# Nanobody variants against a clostridial amino acid-binding protein

Target, an amino acid-binding protein from Clostridia: MNIKVLKDRYSICRLESEDMVPLWVDTKNFISITRTEDELSIVCIDKNIPNEIKSEKGWRVLKVEGPLDFSLIGILSEISGILAKEKISIFVVSTFDTDYILVKEENFEKSIKVLSDNNINII

Starting nanobody, numbered sequentially: QVQLVESGGGLVQPGGSLRLSCAASGFTYDNYEDTWVRQAPGKGPEWIATIMRSGKLVYADSTKGRFTISRDNAKNTLYLQMTSLKPEDTALYYCARQAQDLETGEDTLYRGPGTQVTVSS

In silico complex, binder last:
């Protein structure tokens, strides 16, 4: 199993469910936009995000490499279990092709080390 | 027919001030988000400030503290008050409005032709 580390830093922004996706949000890099009845949640590159916006900054993104078949079992469970054992909090975005796992910058080096120690290749 | 028309640009000396206006017409709903953007010669567009649909005011770091966005709903006019102007603020300034289309419910982006601001001695 290969994990690719995205180069940039990311933020998780909390907007109101009625808000439009703002023009200041970068849409040319990894992005996740989720609207619920309660919120508009946006994961985006940490660039041009206004200080007035409720956000959690300082995330690194770990992408699971290769297209994942929906019949594959336990890939996210394996990764999250390894990180949970070290008490590392995560934020997860699942897409049609794969999973993206976010860890705080302060936990990044530890996350890479424990994943590598569990035979996960970091590329 | 919807329209955005900017005015108030011109030549100003460094340290000076300008107030840009963006007159909006033909919009029949108040479900929108208003933005100022600038584009210097040979550069890509740069977001400056937004009034979000919630009413929250947000600013780019490059002009924060010097530029102020506001809106007068009675006059259907968006403003950008600029102070402490610098030569690097020289650009075409335009307003953009993201509004919900009544028939489709989809958000549509409208943009004006812009007004030139030149900061030079």
């Amino acid at each position: 199993m290969n994990i690719k580390v995205l180069k940039d830093r990311y933020s998780i922004c909390r907007l109101e469910s009625e808000d439009m996706v703002p023009l200041w949000v970068d849409t040319k890099n990894f992005i996740s936009i989720t609207r619920t009845e309660d919120e508009l949640s946006i994961v985006c590159i940490d660039k041009n995000i206004p200080n007035e916006i409720k956000s959690e900054k300082g995330w690194r993104v770990l992408k699971v490499e290769g297209p994942l078949d929906f019949s594959l079992i336990g890939i996210l469970s394996e990764i999250s279990g390894i990180l949970a054992k070290e008490k590392i909090s995560i934020f997860v975005v699942s897409t049609f092709d794969t999973d993206y796992i976010l860890v705080k910058e302060e936990n990044f080096e530890k996350s890479i080390k424990v994943l590598s120690d569990n035979n996960i290749n970091i590329i | 027919q919807v329209q955005l028309v900017e005015s108030g640009g011109g030549l100003v000396q460094p340290g000076g001030s300008l107030r840009l206006s963006c007159a909006a017409s033909g919009f029949t709903y108040d479900n929108y988000e208003d933005t100022w953007v600038r584009q210097a010669p040979g550069k890509g567009p740069e977001w400056i400030a937004t009034i979000m649909r919630s009413g929250k005011l947000v600013y780019a770091d490059s002009t924060k503290g010097r530029f102020t966005i506001s809106r007068d709903n009675a006059k259907n006019t968006l403003y950008l008050q600029m102070t402490s102007l610098k030569p690097e603020d020289t650009a075409l300034y335009y307003c953009a409005r993201q509004a919900q289309d009544l028939e489709t419910g989809e958000d549509t982006l409208y943009r004006g032709p812009g007004t030139q601001v030149t900061v030079s001695s």

All structures and outcomes described here were predicted by a model rather than measured.

## 1. Y32F

Predicted binding was essentially unchanged by Y32F in CDR1. Y32 had no steady contact with the target, so its hydroxyl probably contributed little. The mutant could not be placed reliably, and the starting design was kept.

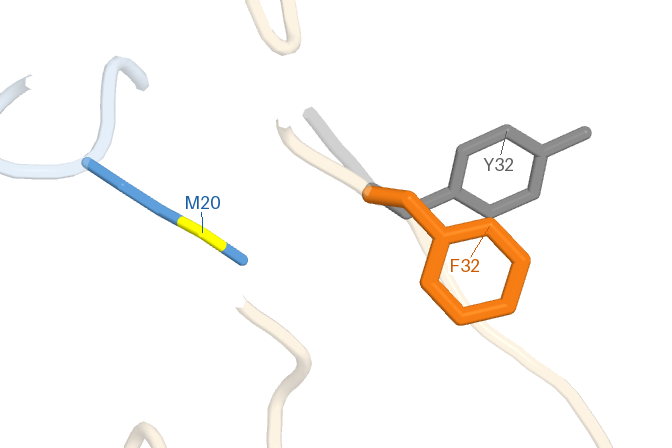
Y32F near target M20, with the old side chain gray, the new one orange and the target blue. These views use one predicted model apiece and draw its polar contacts as dashes; the discussion ignores those that don't recur across predictions.

## 2. V58R

V58R in CDR2 came out behind in the prediction and was dropped. Valine had rested against target P50 and I53, while the mutant had no dependable pose. A long, charged side chain is probably a poor match for that nonpolar patch.

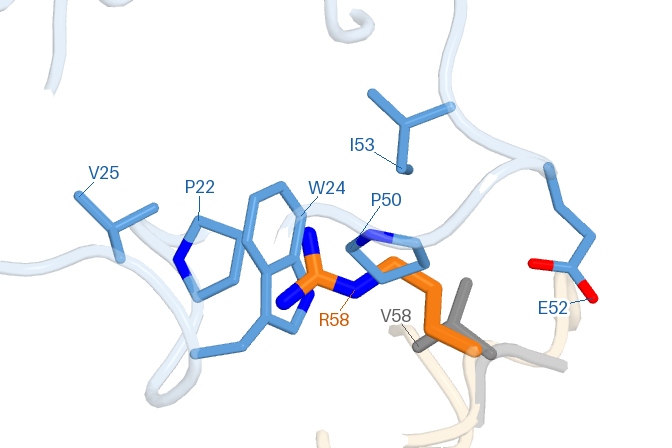
V58R overlaid on the earlier pose, with target P22, W24, P50 and I53.

## 3. M52L and K56S

Together, M52L and K56S in CDR2 were predicted to diminish binding. M52 had touched target L15 and I53, and K56 had lain against target E52, hydrogen bonding to its backbone. Serine may be too short to keep that bond, but the pose was uncertain and neither change was tested alone.

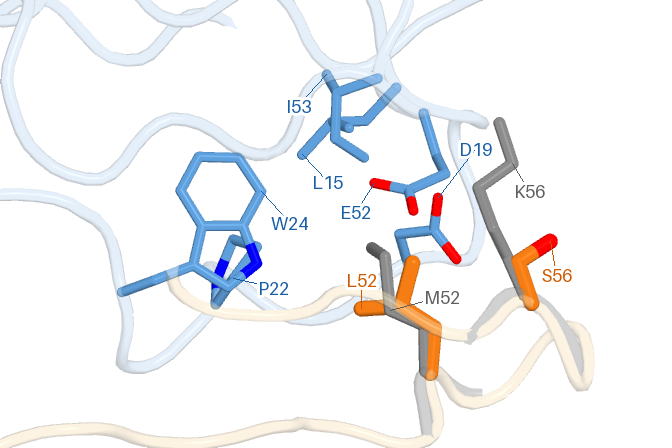
M52L and K56S overlaid on the earlier pose, with target L15, E52 and I53.

## 4. M52K and Q98V

Pairing M52K with Q98V in CDR3 was computed to be unfavorable. Lysine brought a charge where methionine had met target L15 and I53, and valine shortened a side chain that had reached target M20. Either could have hurt, and no trustworthy pose emerged.

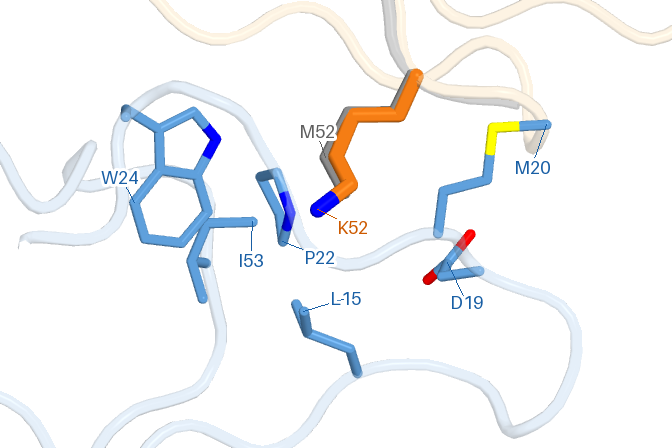
M52K overlaid on the earlier pose, with target L15, P22, W24 and I53.

## 5. E33W and D107M

Predicted binding was reduced by E33W in CDR1 combined with D107M in CDR3. The original residues had contacted target P22 and M20, respectively. Larger hydrophobic groups might seem suited to those nonpolar partners, but the mutant could not be positioned reliably, leaving the cause unresolved.

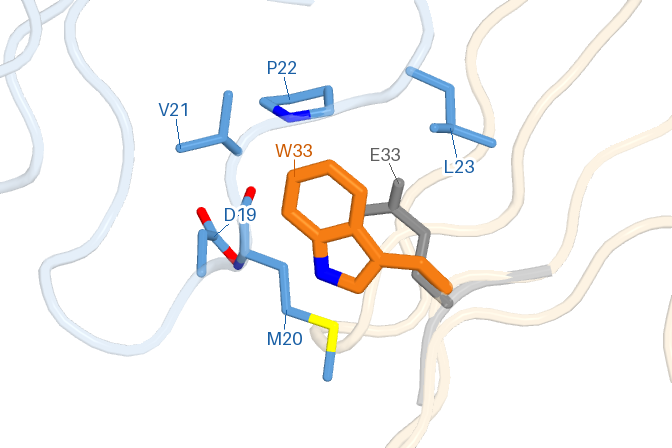
E33W overlaid on the earlier pose, with target D19 through L23.

## 6. Q100I

Q100I in CDR3 was predicted to be deleterious. Glutamine had only grazed target M20, and the mutant's placement was uncertain, so the contacts do not explain the loss.

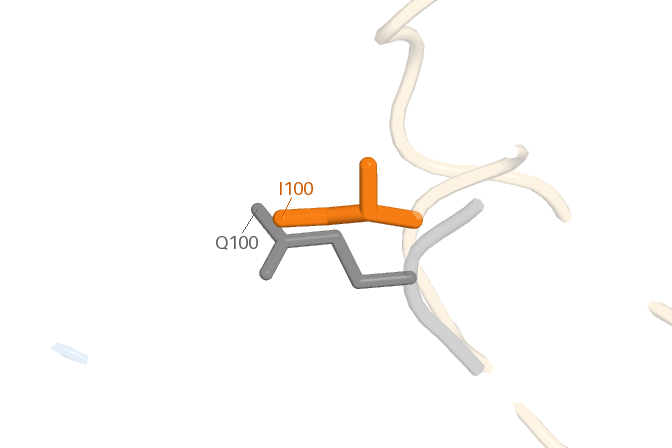
Q100I, with no target residue close enough to draw.

## 7. Y32K and Q98H

The mutant carrying Y32K and Q98H came out behind in the prediction. Of the original pair, only Q98 had a steady partner, target M20. Disturbing that contact is a plausible cause, though without a reliable pose the new lysine cannot be ruled out.

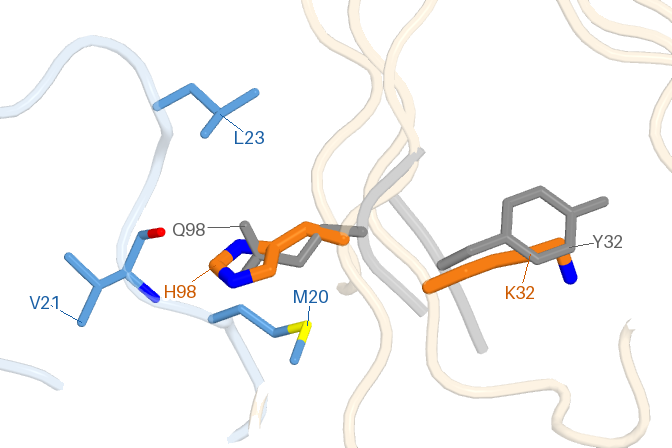
Q98H and Y32K with target M20, V21 and L23.

## 8. M52D

M52D was computed to be unfavorable. It put a short carboxylate where methionine had met target L15 and I53, and gave no convincing pose. Aspartate offers little nonpolar surface and is costly to remove from water, which may explain the result.

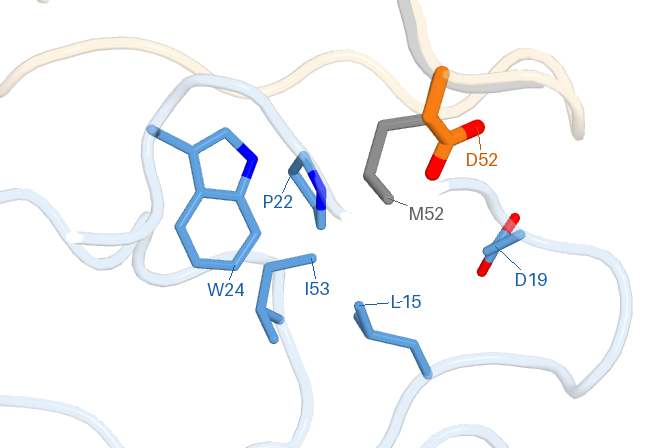
M52D overlaid on the earlier pose, with target L15, D19 and I53.

## 9. M52V

M52V was predicted to diminish binding, leaving the starting sequence as the best design so far. Valine is nonpolar but may be too short to reach target L15 and I53. Although its pose was uncertain, the changes tried here collectively suggest that methionine's length and flexibility mattered.

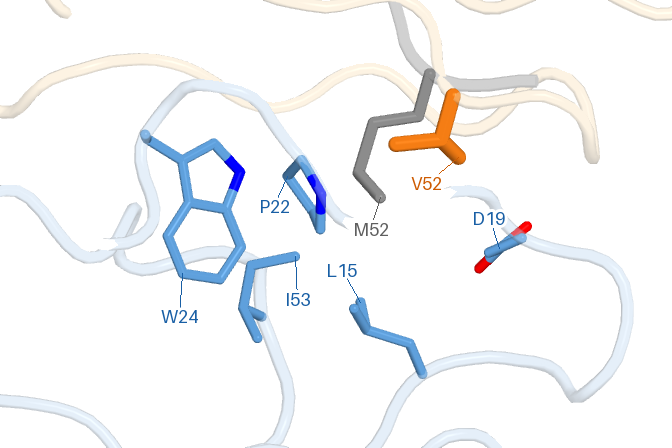
M52V with target L15, P22, W24 and I53.

## 10. D107N and L109K

D107N with L109K, both in CDR3, came out far ahead in the prediction and became the best design so far. Both positions kept their partners, with N107 against target M20 and K109 against target L23. Binder M52 also gained contact with target W24.

Asparagine keeps roughly the shape of aspartate without its charge, and lysine can pack through its hydrocarbon stem. Both changes made the binder more positive, which may suit a target loop carrying E16, E18 and D19. This mutant alone could not separate their effects.

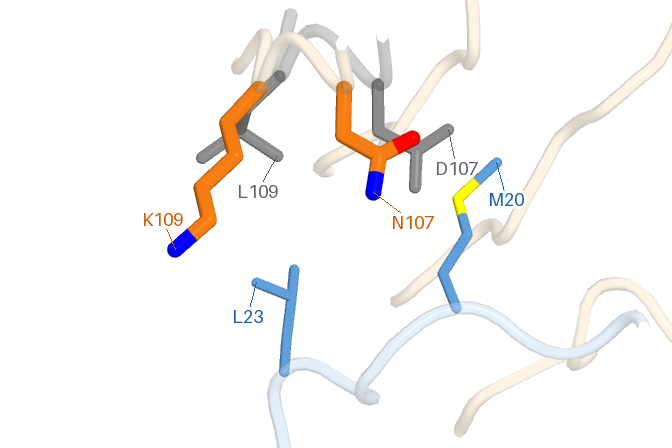
D107N and L109K with target M20 and L23.

## 11. R53G

R53G in CDR2 was predicted to be neutral and was not adopted. Arginine had hydrogen bonded to the backbone of target E18 and leaned on E18 and M20, whereas glycine only brushed D19 and M20. New packing of binder K56 against target E52, and binder Q100 against target M20, may have offset the loss.

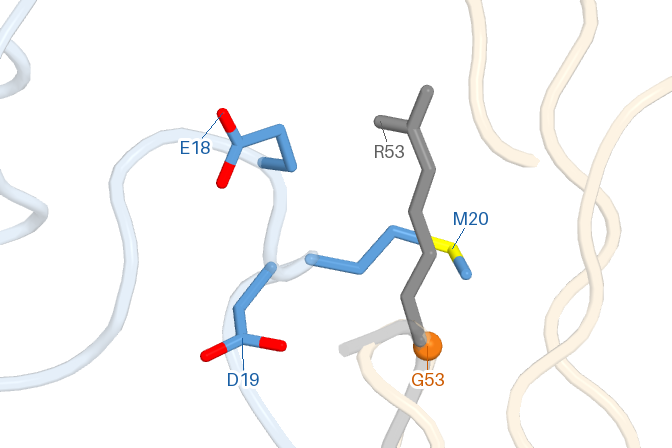
R53G with target E18, D19 and M20.

## 12. N107E

Predicted binding was sharply reduced by N107E, so asparagine stayed. Glutamate still touched target M20 and even formed a salt bridge with target R35. However, binder E33 lost its hydrogen bond to the target L23 backbone, and binder M52 lost contact with target D19 and W24. The longer, negative side chain may have unsettled the interface by more than a salt bridge could repay.

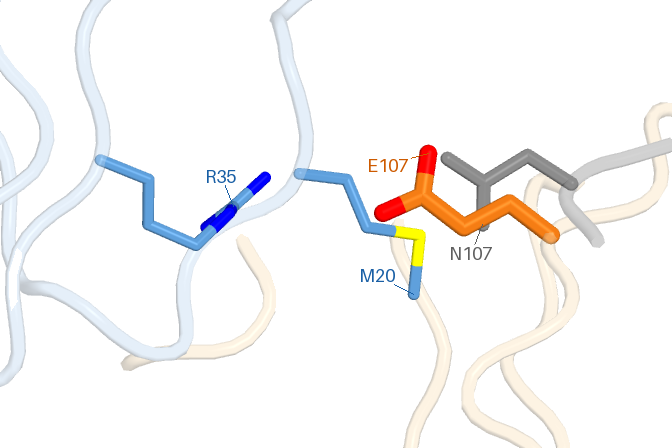
N107E with target M20 and R35.

## 13. R53G and K109L

Combining R53G with K109L was predicted to boost binding, and both changes were carried forward. Glycine again gave up the hydrogen bond to target E18, while binder K56 and Q100 gained packing against target E52 and M20. The restored leucine lay against target L23, as lysine had.

Since R53G alone was neutral, the gain points to leucine, at least alongside G53, probably as a better nonpolar partner for L23. That also suggests D107N drove the improvement in mutant 10.

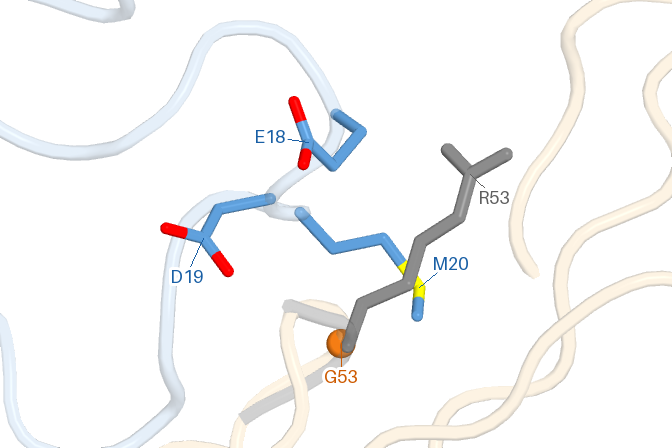
R53G with target E18, D19 and M20.

## 14. V58L

V58L was computed to be strongly unfavorable, and valine was retained. It had nestled against target W24, P50 and I53, whereas the mutant had no reliable pose. Leucine is only one carbon larger and branches differently, so this patch appears sensitive to shape as well as polarity.

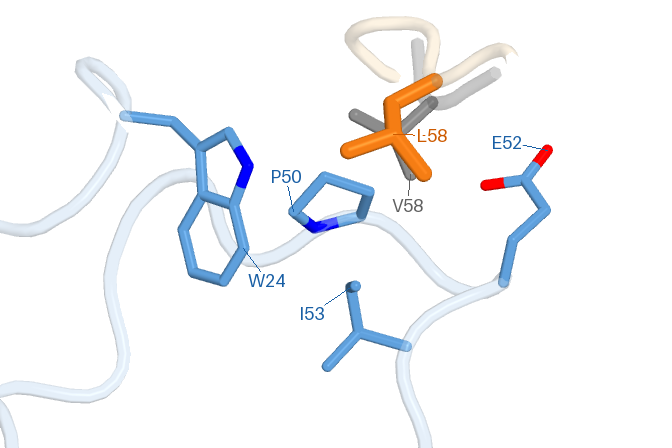
V58L with target W24, P50, E52 and I53.

## 15. E33Q

Predicted binding was improved by E33Q, making this the best design so far. Glutamate had touched target P22 and hydrogen bonded to the L23 backbone. Glutamine instead packed against target M20 and bonded to its backbone, while binder M52 traded target W24 and I53 for P22.

Unlike a carboxylate, an amide can donate a hydrogen bond to a backbone carbonyl. That ability, along with less negative charge near the acidic target loop, may explain the gain.

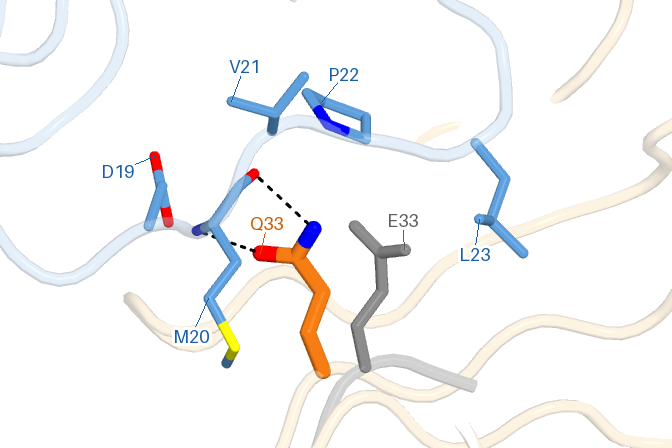
E33Q with target D19 through L23.

## 16. Q33W and V58A

Q33W with V58A came out far behind in the prediction, and neither was kept. Tryptophan spread across target D19, M20 and P22 but lacked glutamine's backbone hydrogen bond. Alanine kept target P50 but no longer reached I53.

Elsewhere, binder N31 lost its bond to the target E18 backbone, and binder M52 shifted from target D19 and P22 to I53. Too much bulk at 33, too little at 58, or both could be responsible.

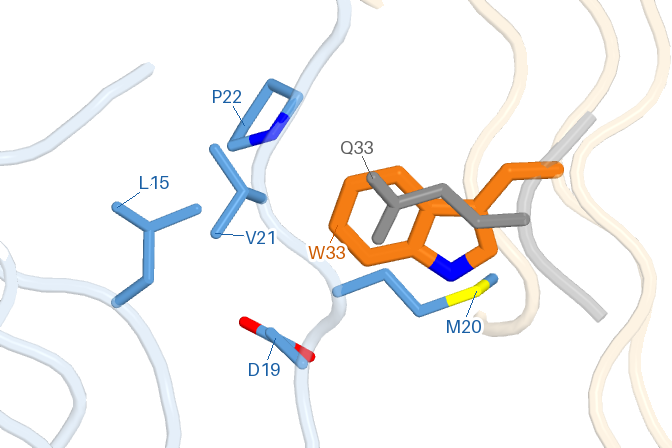
Q33W with target D19, M20 and P22.

## The final design and what the target wants

Mutant 15 was the best overall. It carried E33Q, R53G and D107N, and its predicted binding was greatly improved over the start.

Final sequence: QVQLVESGGGLVQPGGSLRLSCAASGFTYDNYQDTWVRQAPGKGPEWIATIMGSGKLVYADSTKGRFTISRDNAKNTLYLQMTSLKPEDTALYYCARQAQDLETGENTLYRGPGTQVTVSS

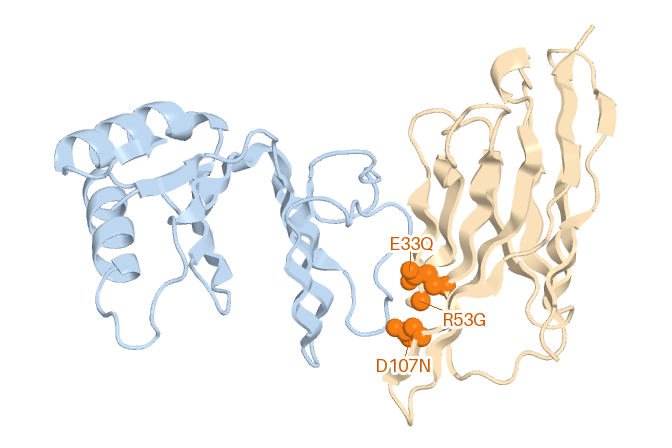
The final complex, with the target pale blue, the binder pale orange and the side chains that differ from the start as orange spheres.

The predictions favor neutral amides along the target loop around M20. Binder Q33, Q98, Q100 and N107 all packed against that methionine, while N31, Q33 and Q98 hydrogen bonded to the target backbone at E18, M20 and V21, respectively. Binder position 53 needed no side chain, as the G53 backbone and neighboring S54 both bonded to target D19.

They also favor well-fitted partners for the nonpolar surface: binder T35 and L109 against target L23, W47 against target W24 and P50, and V58 against target P50 and I53. Flexible methionine was preferred at binder position 52, where it ended up against target D19 and P22. Target E52 was held by binder K56 through a backbone hydrogen bond and by K64 through a salt bridge.

The predictions argue against acidic side chains at binder positions 33 and 107, replacing M52, and enlarging V58. Tryptophan at 33, alanine at 58 and replacements of K56 or Q98 also deserve caution, although each was tested only alongside another change.